User: The target is a Fis family transcriptional regulator from Spirochaetales.

Target sequence: MKEKGQSFSEFMVEQGLYEEAQELAAKKILIYQLEAEMKNQNISKNEMAKRLNTSRSAVNNILDTAYNSSIGSLEKMAYALGKRISITLQ

Starting antibody Fv, with heavy (HC) and light (LC) chains each numbered sequentially: VH: EVQLVESGGGLVQPGGSLRLSCAASGFTLSSYDIHWVRQAPGKGLEWVASIYVGGGYISYADSVKGRFTISADTSKNTAYLQMNSLRAEDTAVYYCARSPDPPNGIVSNFDLFAYWGQGTLVTVSS VL: DIQMTQSPSSLSASVGDRVTITCRASQSISGYLAWYQQKPGKAPKLLIYSTDKLESGVPSRFSGSRSGTDFTLTISSLQPEDFATYYCQQADYGKQTITFGQGTKVEIK

Model: Every structure and binding effect described here is a computed prediction, not a measurement.

User: What does HC V107I/F110P do in CDR-H3?

Model: The starting design has no reliable pose, so the old contacts are unknown. The mutant ranks higher and becomes the parent. HC Ile107 hydrogen-bonds through its backbone to the target's Gln33 and packs against Gln33, Leu34, Lys83 and Ile85, while HC Pro110 rests on the target's Gly82, Lys83 and Arg84. Added nonpolar bulk and a stiffer loop may both help.

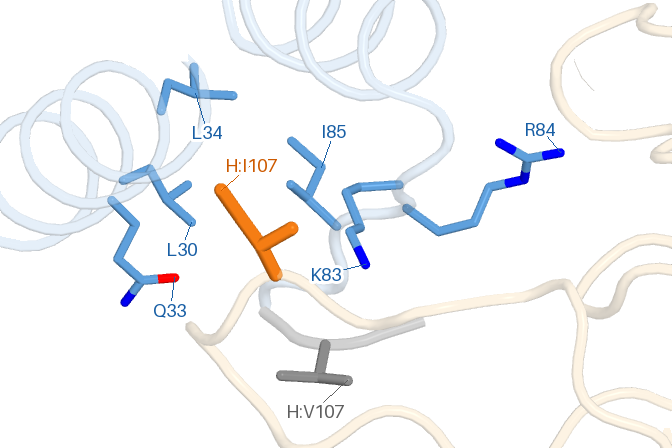
HC V107I near the target's Gln33, Leu34 and Ile85, with the old side chain gray, the new one orange and target residues blue. Each close-up shows one of several predicted models, with close polar atoms joined by dashes; only those that persist from model to model count as bonds in the text.

User: And HC S108R with LC Y93E/G94T?

Model: HC Ser108 pairs backbone to backbone with the target's Arg84. LC Tyr93 lies against the target's Gln41 and Lys83, and LC Gly94 grazes its Arg51. These changes are expected to reduce affinity, and no reliable pose emerges. An arginine beside Arg84 may be repelled.

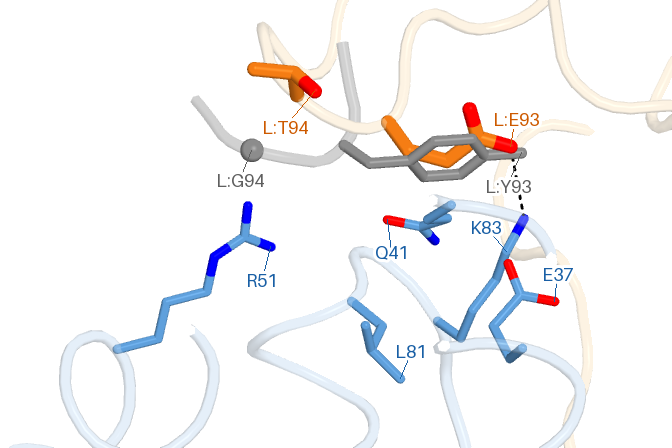
LC Y93E/G94T near the target's Gln41, Arg51 and Lys83.

User: What about HC G55T with LC Y32A?

Model: HC Gly55 brushes the target's Tyr79, while LC Tyr32 hydrogen-bonds to its Glu37 and packs against its Lys83. This mutant is expected to be a much weaker binder, with an uncertain pose. Alanine offers neither a ring nor a side-chain hydrogen bond, a plausible cause.

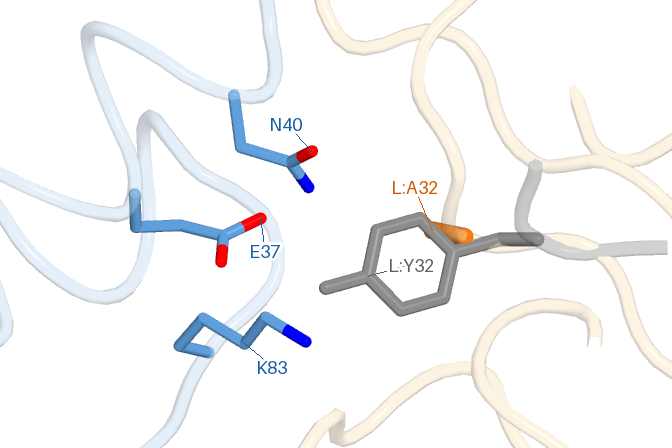
LC Y32A near the target's Glu37 and Lys83.

User: How does HC Y52G/N109D with LC Y93W fare?

Model: HC Tyr52 hydrogen-bonds to the target's Tyr79 and packs against it and Arg84. HC Asn109 skims the target's Lys83, which LC Tyr93 contacts along with Gln41. The mutant ranks far lower and cannot be placed reliably. Losing the HC Tyr52 ring may be costly, though the effects cannot be separated.

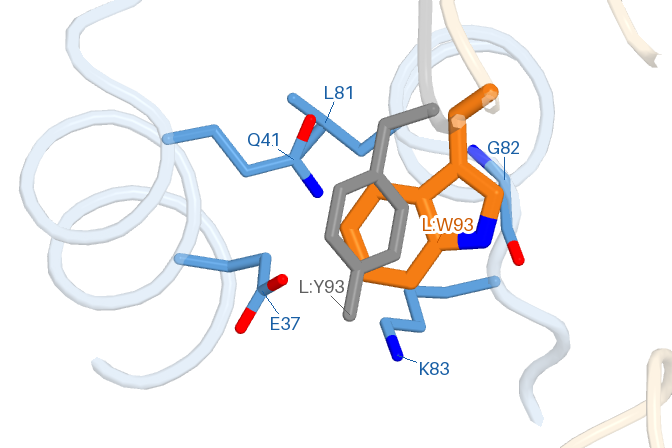
LC Y93W, overlaid on the parent's pose, near the target's Gln41 and Lys83.

User: What happens with HC Y57S and LC G94E?

Model: HC Tyr57 leans on the target's Tyr79, and LC Gly94 only just reaches its Arg51. The pair is predicted to impair binding severely, leaving no dependable pose. Serine may give up useful aromatic packing, or glutamate may not fit where glycine does.

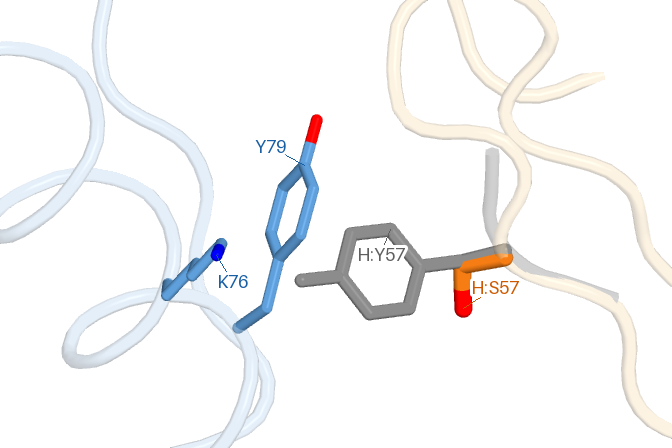
HC Y57S, overlaid on the parent's pose, near the target's Lys76 and Tyr79.

User: And HC I106N/S108Y with LC Y93G?

Model: HC Ile106 loosely touches the target's Leu30, Gln33 and Arg84 to Ser86. HC Ser108 has its backbone bond to Arg84, and LC Tyr93 sits against Gln41 and Lys83. The combination is expected to enhance affinity and becomes the parent.

HC Asn106 packs against the target's Gln33 and pairs with its Ser86 backbone. HC Tyr108 keeps the Arg84 bond and lies along Arg84, Ile85 and Ser86. HC Ile107 and LC Tyr32 gain packing on Glu37. A closer fit probably outweighs the losses: LC Gly93 merely grazes Gln41 and Leu81, and HC Tyr52 stops packing against Tyr79.

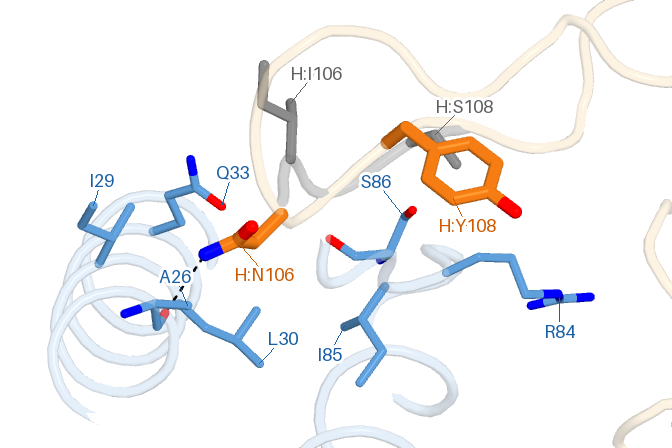
HC I106N/S108Y near the target's Gln33, Arg84, Ile85 and Ser86.

User: What does HC N106V/N109D/D111S do?

Model: HC Asn106 contacts the target's Gln33 and Ser86, HC Asn109 now packs against its Lys83, and HC Asp111 brushes its Gly82. The mutant is expected to be a stronger binder and takes over as parent. HC Val106 keeps the Gln33 packing without the Ser86 bond, and HC Ser111 makes no lasting contact. HC Asp109 forms a salt bridge with Lys83, a likely contributor, suggesting that the earlier mutant containing it suffered from its other changes.

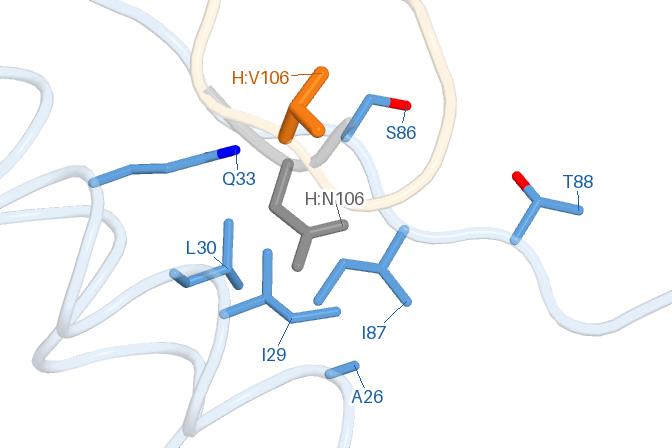
HC N106V near the target's Gln33 and Ser86.

User: What about LC Y32W alone?

Model: LC Tyr32 hydrogen-bonds to the target's Glu37 and packs against Glu37 and Lys83. The change is predicted to improve binding and is carried forward. LC Trp32 keeps all these contacts, and HC Tyr57 gains packing on the target's Arg84. The larger ring probably covers more surface while still donating a hydrogen bond.

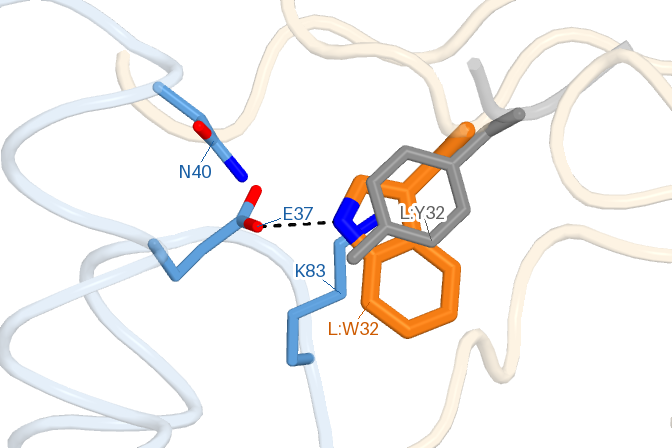
LC Y32W near the target's Glu37 and Lys83.

User: How does HC N104Y/P110T compare?

Model: HC Asn104 hydrogen-bonds to the backbone of the target's Thr88, and HC Pro110 rests on its Lys83 and Arg84. This mutant ranks much lower, without a trustworthy pose. Tyrosine may be too long to keep that bond, and threonine may loosen the loop.

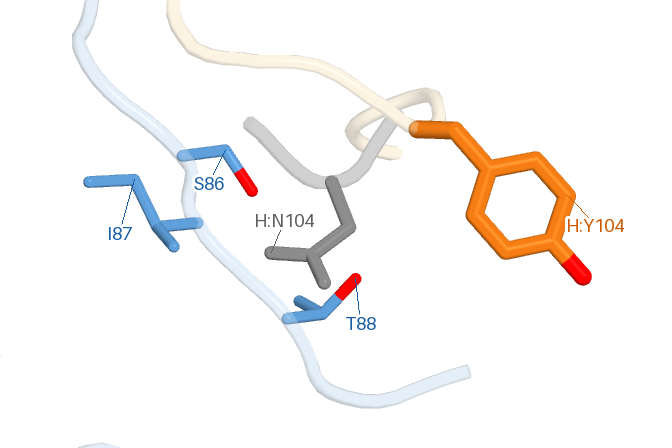
HC N104Y near the target's Ser86, Ile87 and Thr88.

User: And HC D109Y with LC W32R?

Model: HC Asp109 forms the salt bridge to the target's Lys83, while LC Trp32 contacts both that lysine and Glu37. The changes are expected to reduce affinity sharply, and the pose becomes uncertain. Arginine could pair with Glu37, but Lys83 would probably lose its acidic partner and gain a positive neighbor.

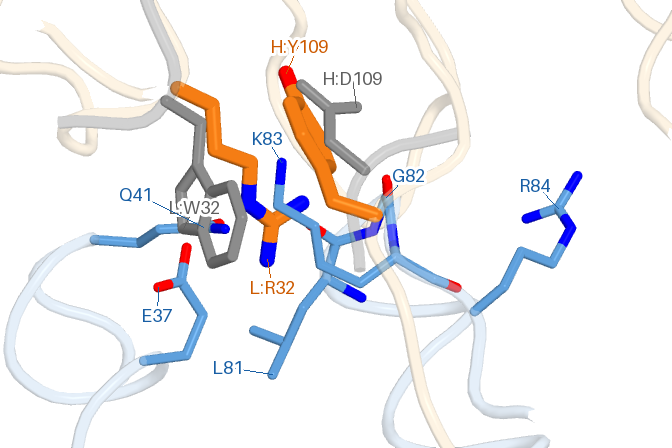
HC D109Y and LC W32R, overlaid on the parent's pose, near the target's Glu37 and Lys83.

User: What happens with HC Y57W/P103F/I107S?

Model: HC Tyr57 packs against the target's Tyr79 and Arg84, and HC Pro103 skims its Ser86. HC Ile107 bonds to Gln33 and nestles among Gln33, Leu34, Glu37 and Ile85. A far weaker binder is expected, with no reliable pose. Serine likely leaves that space underfilled, and the bulkier rings may crowd their sites.

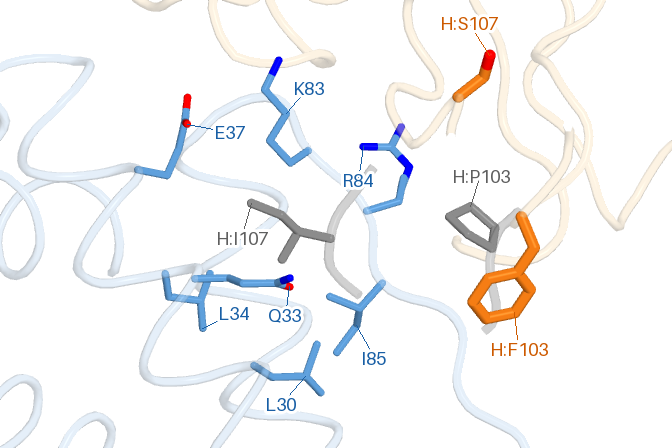
HC P103F/I107S, overlaid on the parent's pose, near the target's Gln33, Leu34 and Ile85.

User: What about HC F113L with LC A91M?

Model: Neither HC Phe113 nor LC Ala91 touches the target consistently. The mutant ranks higher and becomes the parent. LC Met91 reaches the target's Gly82, and HC Ile107 regains packing on its Lys83. Methionine may fill space beside the glycine. HC Leu113 stays off the target, so contacts do not explain any part it plays.

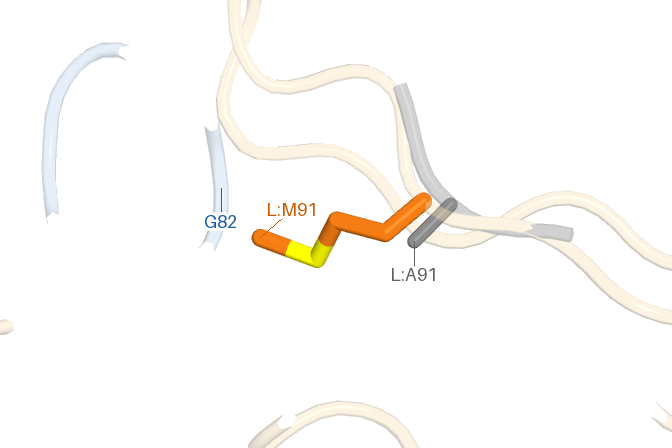
LC A91M near the target's Gly82.

User: How does HC G105R/V106T/D109K fare?

Model: HC Gly105 pairs with the backbone of the target's Ser86, HC Val106 lies against its Gln33, and HC Asp109 bridges to its Lys83. The changes are predicted to impair binding greatly, and the pose is unresolved. HC Lys109 probably repels Lys83, and arginine may disturb the backbone pairing.

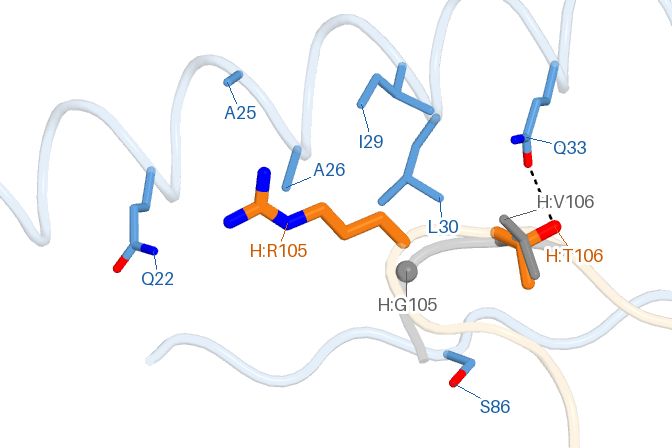
HC G105R/V106T near the target's Gln33 and Ser86.

User: And HC G105K with LC G94I/Q96D?

Model: HC Gly105 holds the bond to the target's Ser86, and LC Gly94 brushes its Arg51 and Ala80. LC Gln96 packs against the target's Tyr79 and hydrogen-bonds to its backbone. The mutant ranks far lower and lacks a dependable pose. Both glycine sites may be short of room, and aspartate cannot replace glutamine as a hydrogen-bond donor.

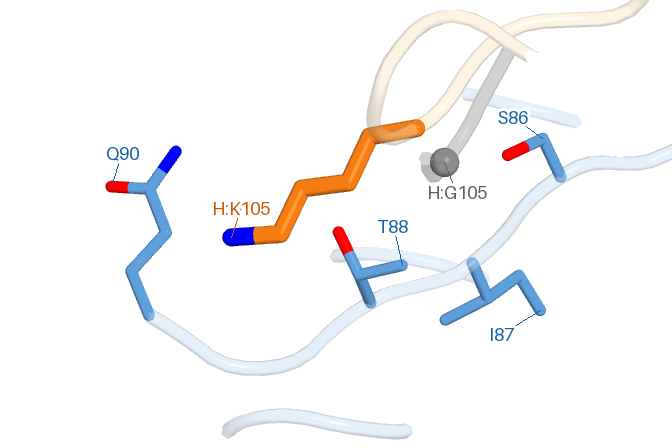
HC G105K near the target's Ser86 and Thr88.

User: What does HC D33N/P102D with LC G94L do?

Model: HC Asp33 forms a salt bridge with the target's Arg84, HC Pro102 rests on its Ser86, and LC Gly94 grazes its Arg51 and Ala80. Affinity is expected to fall steeply, with no reliable pose. Neutralizing the aspartate removes the charge pair, though replacing the proline or glycine may also matter.

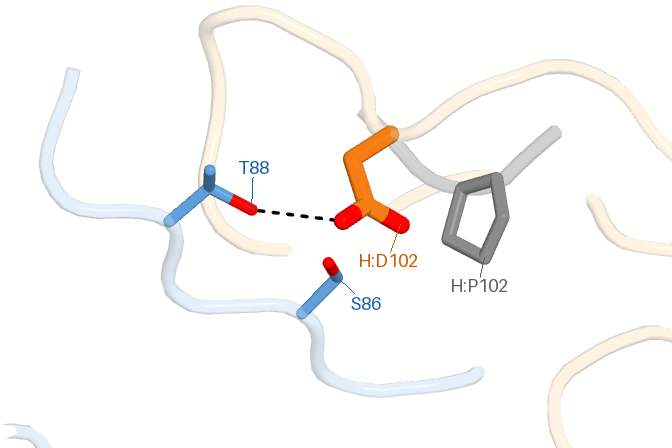
HC P102D near the target's Ser86 and Thr88.

User: Which design is best overall, and what does this target want?

Model: The best carries HC I106V/V107I/S108Y/N109D/F110P/D111S/F113L and LC Y32W/A91M/Y93G. It ranks far above the start and has a confidently predicted interface.

Its sequence: VH: EVQLVESGGGLVQPGGSLRLSCAASGFTLSSYDIHWVRQAPGKGLEWVASIYVGGGYISYADSVKGRFTISADTSKNTAYLQMNSLRAEDTAVYYCARSPDPPNGVIYDPSLLAYWGQGTLVTVSS VL: DIQMTQSPSSLSASVGDRVTITCRASQSISGWLAWYQQKPGKAPKLLIYSTDKLESGVPSRFSGSRSGTDFTLTISSLQPEDFATYYCQQMDGGKQTITFGQGTKVEIK

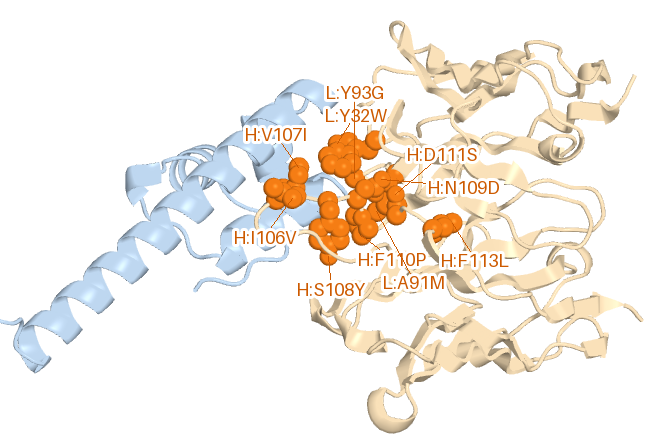
The final complex, with the target pale blue, the binder pale orange and side chains that differ from the start as orange spheres.

The predictions favor a CDR-H3 running along the target's Gly82 to Thr88, with backbone bonds from HC Gly105 and Tyr108 and a hydrogen bond from HC Asn104. They favor nonpolar side chains at HC 106 and 107 against the target's Gln33 helix, prolines at HC 102 and 110, and acids at HC 33 and 109 for the target's Arg84 and Lys83.

Around this core, the favored design has HC Tyr52, Tyr57 and Tyr108 against the target's Arg84, HC Tyr57 and LC Gln96 against its Tyr79, and LC Met91 against its Gly82. LC 32 suits a large aromatic hydrogen-bond donor facing the target's Glu37, and tryptophan there is the only change whose predicted benefit is isolated.

The predictions argue against positive charges near the target's Lys83 and Arg84, shrinking HC 52, 57 or 107 or LC 32, and replacing the glycines at HC 105 and LC 94. Each of these warnings is an inference from mutants carrying several changes.